# A minibinder against a Pseudomonas DUF3757 protein

The target was a DUF3757 domain-containing protein from the Pseudomonas syringae group.

Target sequence: MMNRIFSAMTGSCLLLIAAAAQASESCPVLSKIQQDNASGYTASGENGQWRGTSSTEIEKNLKVLSFKLATVTQESDSAPQRLQYCEYTIEKDNKLNMRFIGKDGKDVIVKTEGNYWKKEDGYFGMINHVCEEIDPEKCTFTLVK

Starting binder: SIEAQARALLALIQEVAQLPPGSVLMMSASKGVFFAVLKEEDGSFSVAVGKGKKEGYYTITLDPDDDEADEAKAEELLEDFYAQ

A model of the two together, with the target as the first chain:
Amino acid sequence: MMNRIFSAMTGSCLLLIAAAAQASESCPVLSKIQQDNASGYTASGENGQWRGTSSTEIEKNLKVLSFKLATVTQESDSAPQRLQYCEYTIEKDNKLNMRFIGKDGKDVIVKTEGNYWKKEDGYFGMINHVCEEIDPEKCTFTLVK
Amino acid sequence: SIEAQARALLALIQEVAQLPPGSVLMMSASKGVFFAVLKEEDGSFSVAVGKGKKEGYYTITLDPDDDEADEAKAEELLEDFYAQ
């Protein structure tokens, strides 16, 4: 009885608690993206908020049509991975970049999750990790900080 | 247009300005143009522009009291990029 209790508590509790400690996020689905004149494009995340970039450059009444891709960058193989944006097409052949804003307002350092991220050489000597899927929920990552 | 791209670039620089020095943000802009902006320790910004196989590298300092001057700087940067 005592050995079974120690084994079950140690193995089960440690593994489950450790897995639950990391925040999991994905690019917002279209139905979750809100629009208004004051806020522009927004969506809730599990541990932060998504906001459209360059709201002054895009008519805020343009409908979001489809998800395109997500981009994560790192400066080298050993450098931190930074989430840059989730990209959508909107009306009038325009693009919307949604940026994740965490609770601390700093750089969004992440780890890409799942098998839908493709490693590529990027502009400016960077390494890109690109998730180009029809379903934005396949573009999953965890927050490191 | 160059004017719209310049406003997008300026908005990106203003976004990076709210972050610590050393922070880098990128944007996918219209017509296949990409921007990356690094906040330097001295308050200036390093700007990279890419389109296709072309890349341009620039340094810009903004005047927070003169939006027209800042926009003109961003436009001049893009005009130089396209002229290469």
């Amino acid at each position: 009885m005592m050995n079974r209790i120690f084994s079950a508590m140690t193995g089960s509790c440690l593994l489950l608690i450790a897995a639950a400690a990391q925040a999991s996020e994905s690019c917002p689905v279209l139905s979750k993206i809100q629009q208004d004149n004051a806020s522009g494009y927004t969506a809730s995340g599990e541990n932060g908020q998504w906001r459209g970039t360059s709201s002054t450059e895009i008519e805020k009444n343009l409908k979001v049509l489809s998800f395109k891709l997500a981009t994560v960058t790192q400066e080298s193989d050993s450098a931190p991975q930074r989430l840059q944006y989730c990209e959508y097409t909107i009306e009038k052949d325009n693009k919307l970049n949604m940026r994740f804003i965490g609770k601390d307002g700093k750089d969004v350092i992440v780890k890409t999750e799942g098998n839908y991220w493709k490693k590529e050489d990027g502009y400016f000597g960077m390494i890109n990790h690109v998730c180009e899927e029809i379903d934005p929920e396949k573009c999953t990552f965890t927050l490191v900080k | 247009s160059i004017e719209a791209q310049a406003r997008a670039l300026l908005a990106l620089i203003q976004e990076v300005a709210q972050l610590p020095p050393g922070s880098v943000l990128m944007m996918s802009a219209s017509k296949g143009v990409f921007f990356a902006v690094l906040k330097e320790e001295d308050g200036s910004f390093s700007v990279a522009v890419g389109k296709g196989k072309k890349e341009g590298y620039y340094t810009i300092t903004l005047d927070p009291d003169d939006d027209e001057a800042d926009e003109a700087k961003a436009e001049e940067l893009l005009e130089d990029f396209y002229a290469q």

All structures and binding outcomes here were predicted computationally, not measured.

## The binder's sheet and helix

Step 1 was K51V/E55D. The binder's Lys51 grazed target Tyr123, while Glu55, on strand 4, lay against target Tyr123 and Phe124 and hydrogen-bonded to the Phe124 backbone. After these mutations, the binder was predicted to bind far more loosely. Val51 made no steady contact, Asp55 hardly reached Tyr123, and binder Ser28 lost its hydrogen bonds to target Glu87 and Lys95. Aspartate may have been too short to reach the backbone, though either mutation could have contributed.

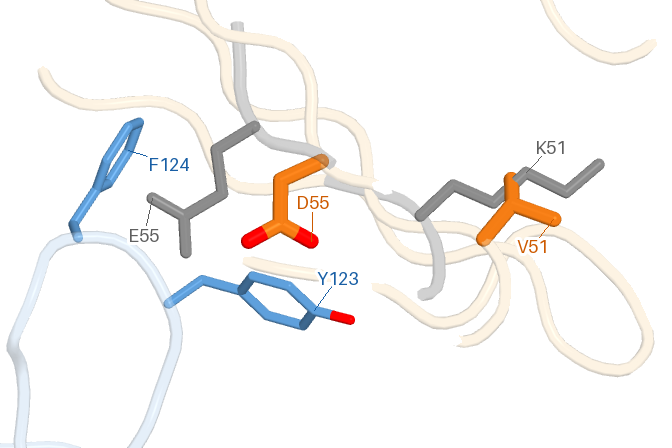
K51V/E55D near target Tyr123 and Phe124, with old side chains gray, new ones orange and target residues blue. Throughout, dashed lines are the polar contacts of just the one model drawn; the description keeps to bonds found in a majority of the models.

Step 2, E55K, reversed the charge of that same glutamate beside target Tyr123 and Phe124. The predicted effect on affinity was strongly detrimental. Lys55 only brushed Tyr123, and binder Ser28 lost its backbone hydrogen bond to target Asn97. Lysine's side chain cannot accept a hydrogen bond, so both glutamate's reach and its chemistry probably mattered.

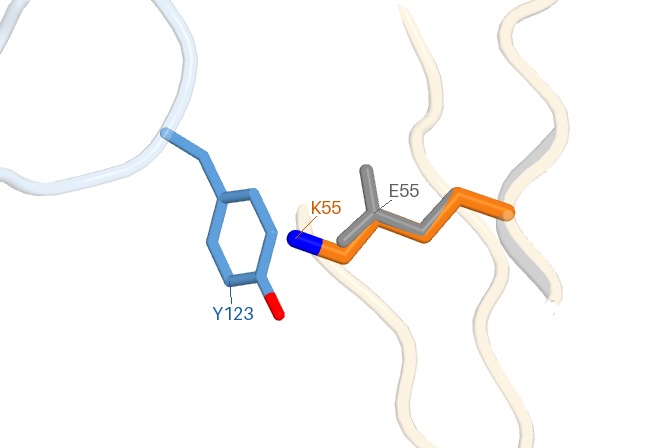
E55K near target Tyr123, with the old binder laid onto the new pose.

Step 3, A11S, changed a helix alanine that lightly touched target Thr56. The prediction classed it as affinity-neutral. Ser11 found no lasting partner, as one might expect at the fringe of an interface.

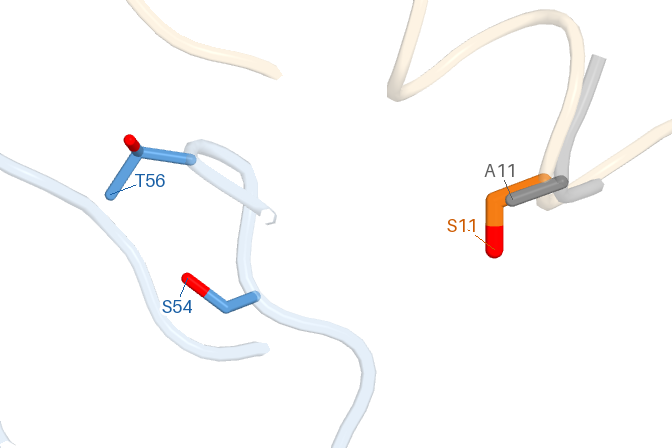
A11S near target Ser54 and Thr56.

Step 4, S46A, removed the hydroxyl from a strand 3 serine with no steady target contact. There was reason to expect neither stronger nor weaker binding. Ala46 stayed clear of the target too, and the starting design remained the running best.

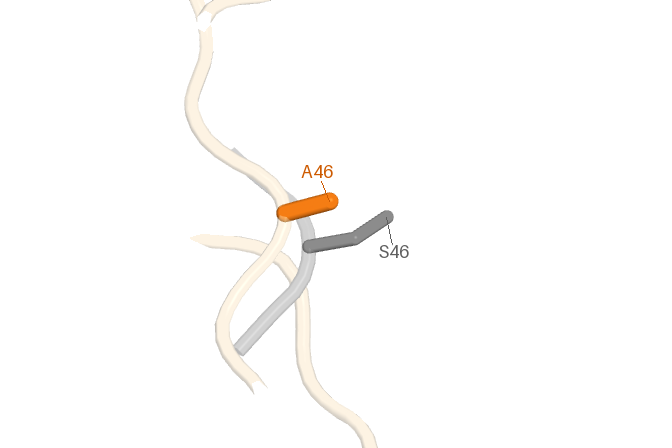
S46A, with no target residue close enough to be drawn.

Step 5 was M26T, on strand 1. Binder Met26 made backbone hydrogen bonds to target Gln84 and Arg99 and packed against Gln84 and Phe124. After the mutation, the binder was expected to bind as before. In a shifted pose, Thr26 kept the backbone bonds, still rested on Gln84 and added a hydrogen bond to it. Threonine suits a β-strand and apparently preserved what mattered here.

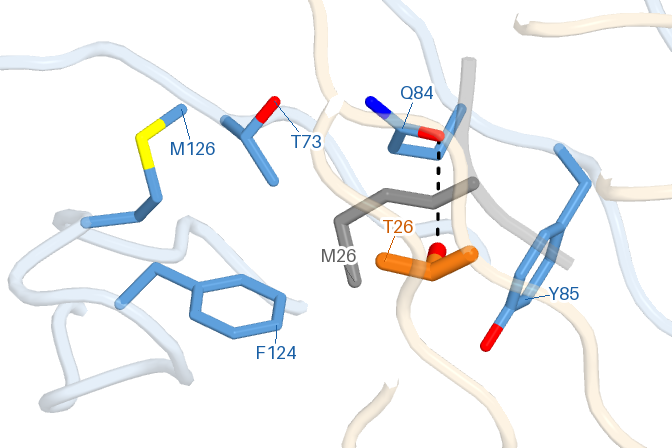
M26T among target Thr73, Gln84, Tyr85, Phe124 and Met126.

## The face against target Tyr123 and Phe124

Step 6, A48Y, put an aromatic ring on strand 3, where an alanine had sat against target Phe124. The computed effect on affinity was severely detrimental. Tyr48 lay against target Tyr123 instead, the pose moved, and binder Met26 and Ser28 lost their packing on target Phe124 and Tyr85, respectively. The small alanine had probably left room for the target's rings to settle onto the sheet.

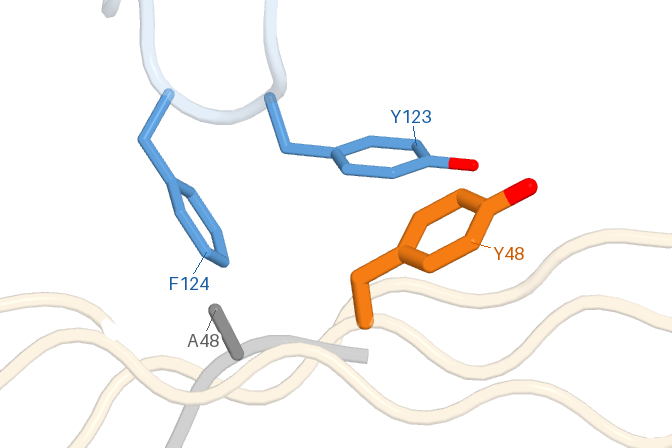
A48Y beside target Tyr123 and Phe124.

Step 7 was R7Y/A36E. Binder Arg7 had no steady partner, and Ala36, on strand 2, touched target Phe124. The pair was predicted to be affinity-neutral. The pose shifted, with Tyr7 grazing target Glu57 and Glu36 packing against both Tyr123 and Phe124. Position 36 seemed to have room for a longer, flexible side chain.

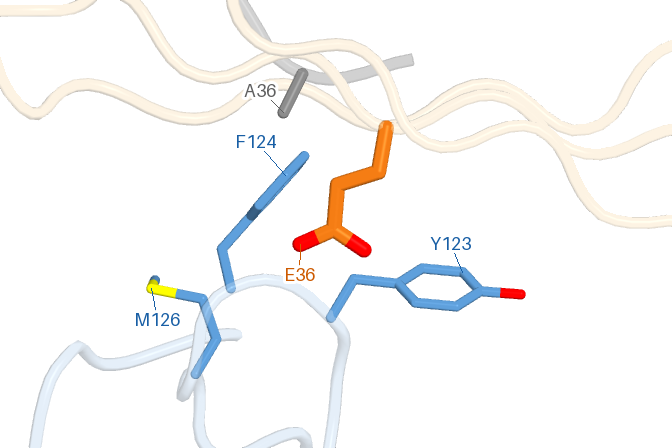
A36E beside target Tyr123, Phe124 and Met126.

Step 8, A36K/Y57L, replaced binder Ala36 and Tyr57, both of which leaned on target Phe124. There was reason to expect weaker binding. Lys36 kept that packing and formed a salt bridge with target Glu75, but Leu57 lost steady contact. Since position 36 had tolerated glutamate, the missing tyrosine ring was a plausible cause, although the mutations were not separated.

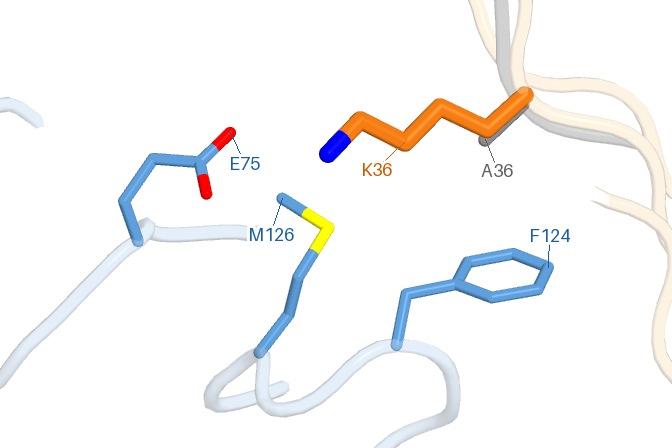
A36K with target Glu75, Phe124 and Met126.

## Strand 1 along the target's sheet

Step 9, still on the starting design, was S28T/K51M. Binder Ser28 touched target Tyr85, hydrogen-bonded to Glu87 and Lys95, and made a backbone hydrogen bond to Asn97; binder Lys51 skimmed target Tyr123. After these mutations, predicted binding was about the same. The pose shifted and Met51 made no steady contact, but Thr28 retained the bonds to Glu87 and Asn97, suggesting that another small hydroxyl side chain could serve. The tolerance at position 51 also pointed toward E55D as the trouble in step 1.

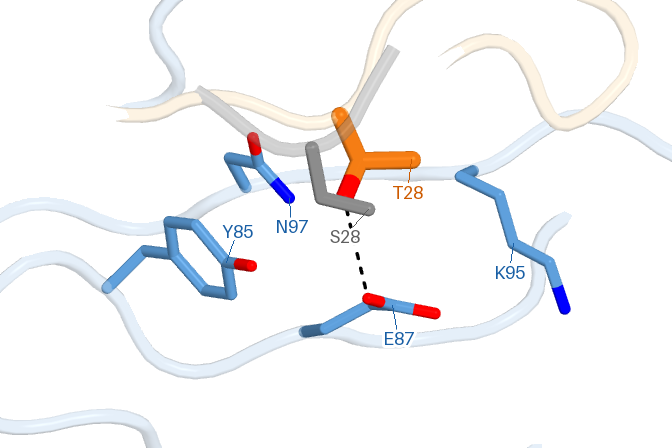
S28T among target Tyr85, Glu87, Lys95 and Asn97.

Step 10 was M26Q/V49Y. Binder Met26 had packed against target Gln84 and Phe124, while Val49 scarcely reached Phe124. The modelled effect on affinity was detrimental. In an altered pose, Gln26 kept the backbone hydrogen bonds but lost the packing, and Tyr49 found no stable partner. Losing the Gln84 packing that threonine had preserved may have mattered, but so may the added bulk at position 49.

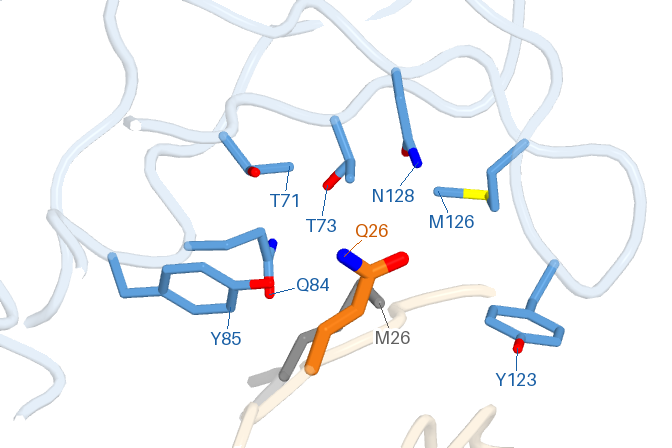
M26Q among target Thr71, Thr73, Gln84, Tyr85, Tyr123, Met126 and Asn128.

Step 11 was L25M/S30A. Binder Leu25 rested on target Arg99, and Ser30 had no steady contact. After these mutations, the binder was predicted to bind far more tightly, and it became the running best. Met25 stayed on Arg99, while Ala30 made a backbone hydrogen bond to target Ser55 and packed against Asn94. The pose shifted, bringing binder Val24, Met26 and Ser28 against target Phe124, Thr71 and Glu87, respectively, while the salt bridge from binder Glu15 to Arg99 disappeared. Strand 1 may have seated better along its length, though this step could not divide the credit.

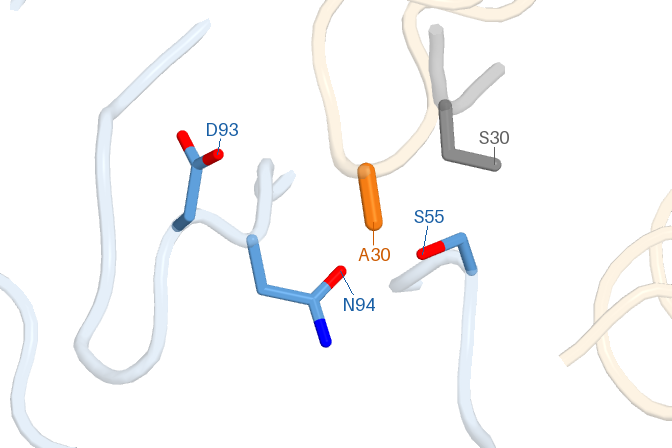
S30A near target Ser55, Asp93 and Asn94.

Step 12 introduced S28D into the L25M/S30A design, where binder Ser28 hydrogen-bonded to target Glu87, packed against Glu87 and Lys95, and held its backbone bond to Asn97. The prediction marked it as strongly affinity-reducing. Asp28 lost those hydrogen bonds and placed its negative charge beside Glu87, making repulsion the likely cause. The backbone pairing of binder Lys31 with target Asp93 also broke.

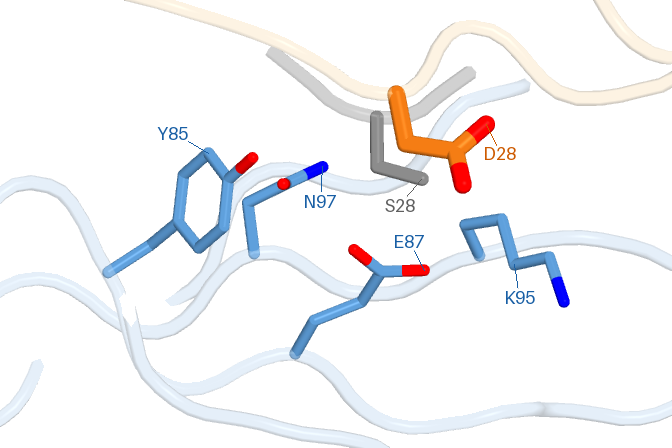
S28D among target Tyr85, Glu87, Lys95 and Asn97.

Step 13, S28Y, exchanged the same serine, the partner of target Glu87, for tyrosine. There was reason to expect much weaker binding. Tyr28 kept the backbone bond to target Asn97 and packed against Leu69, Tyr85 and Glu87, but made no hydrogen bond to Glu87. Its hydroxyl probably sat too far from the backbone, and the ring's packing did not appear to compensate.

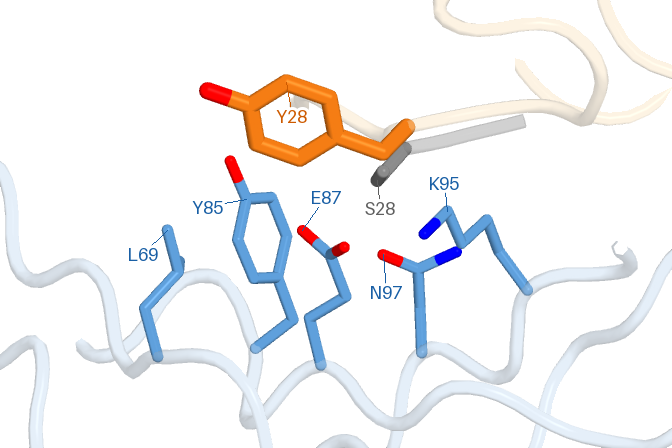
S28Y among target Leu69, Tyr85, Glu87, Lys95 and Asn97.

Step 14, M27S, shortened a binder methionine that only brushed target Tyr85, Asn97 and Arg99. After the mutation, the binder was expected to bind far more loosely. Ser27 made no steady contact, and the pose moved, pulling binder Val24, Met25 and Met26 off target Phe124, Arg99 and Thr71. Met27's own light contacts did not explain so large a loss; perhaps it held strand 1 in position.

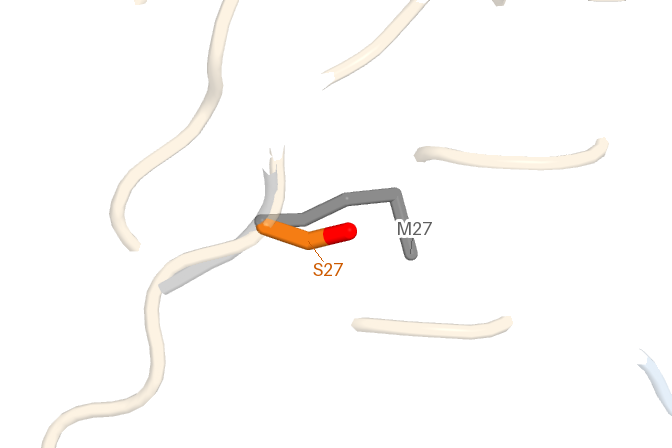
M27S, with the old binder laid onto the new pose and no target residue close enough to be drawn.

Step 15 was S28R/A48T, changing the binder serine bonded to target Glu87 and the alanine beneath target Tyr123 and Phe124. The predicted effect on affinity was strongly detrimental. The binder could not be placed reliably, so there were no new contacts to interpret. Crowding would fit the earlier tyrosine results at both positions, but remained a guess.

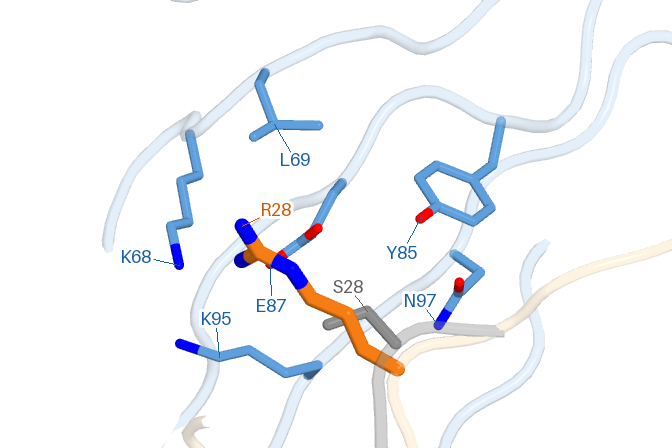
S28R laid onto the earlier design's pose, near target Lys68, Leu69, Tyr85, Glu87, Lys95 and Asn97.

## Around target Tyr123 and Ser55

Step 16, F34E, replaced a strand 2 phenylalanine that lay against target Tyr123. It was predicted to be affinity-enhancing and joined L25M/S30A in the running best. Glu34 still packed against Tyr123 and now hydrogen-bonded to it. Binder Met26, Ser28 and Tyr57 gained packing on target Tyr123, Tyr85 and Phe124, respectively, although some contacts lapsed, including binder Ala30 against target Asn94. Glutamate probably suited the tyrosine by offering methylenes to its ring and a carboxylate to its hydroxyl.

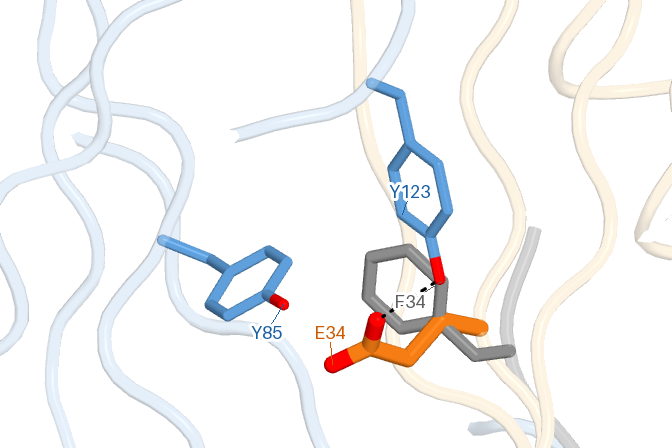
F34E beside target Tyr85 and Tyr123.

Step 17 was M25L/A29L. Binder Met25 rested on target Arg99, and Ala29 grazed target Ser55 and Lys95. There was reason to expect essentially unchanged binding. Leu25 only skimmed target Gln84 and Arg99, while Leu29 packed against Ser55. The tolerance of leucine at position 25 hinted that S30A had mattered more in step 11, although Leu29 could have offset a loss.

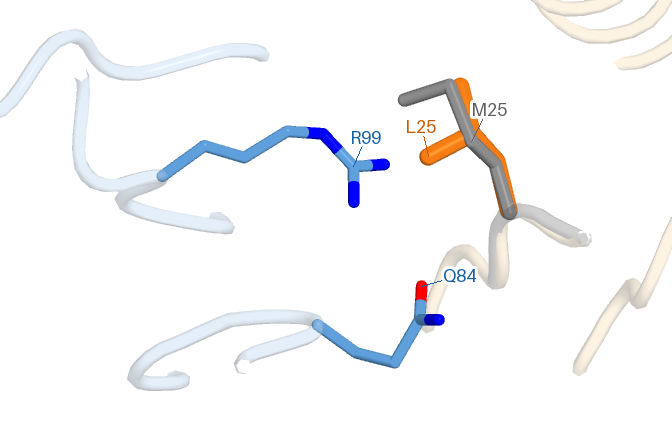
M25L near target Gln84 and Arg99.

Step 18 was A29L/S46A. In the running best, Ala29 lightly touched target Ser55 and Lys95, and binder Ser46 now lay against target Phe124. After these mutations, the binder was predicted to bind as before. Leu29 again reached Ser55 and Ala46 kept the Phe124 contact, so neither the extra packing nor the hydroxyl seemed important.

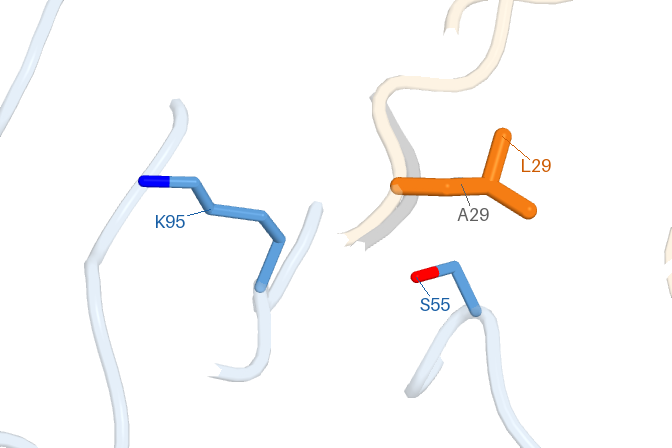
A29L near target Ser55 and Lys95.

## The whole interface

The best design overall came from step 16. It carried L25M/S30A/F34E and was predicted to bind far better than the start, with a confidently modelled interface.

Final binder: SIEAQARALLALIQEVAQLPPGSVMMMSAAKGVEFAVLKEEDGSFSVAVGKGKKEGYYTITLDPDDDEADEAKAEELLEDFYAQ

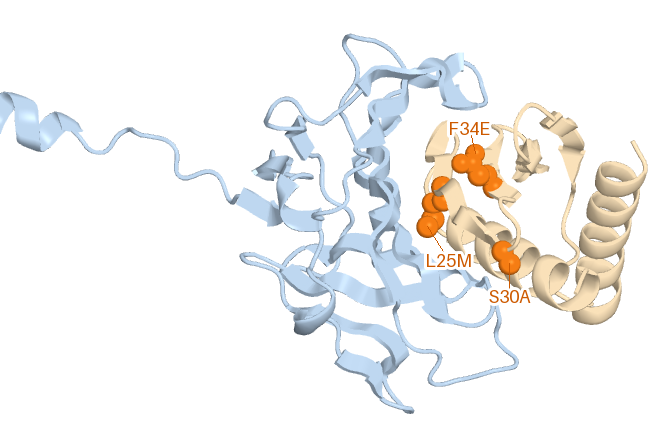
The final complex, with the target pale blue, the binder pale orange and side chains that differ from the start as orange spheres.

The predictions favored a binder whose strand 1 made backbone hydrogen bonds from positions 24, 26 and 28 to target Gln84, Arg99 and Asn97, followed in the final design by a salt bridge from binder Lys31 to target Asp93. Binder position 28 called for a small hydroxyl side chain, serine or threonine, facing target Glu87. Methionine or threonine served at 26, methionine was much preferred to serine at 27, and alanine at 30 did well alongside methionine at 25.

Against target Tyr123 and Phe124, the predictions favored a binder surface with a small alanine at 48, glutamates at 34 and 55, and probably an aromatic ring at 57. Positions 29, 36 and 46 appeared more forgiving. They argued against negative charge or bulk at 28, a large ring at 48, and shortening or reversing the charge of Glu55.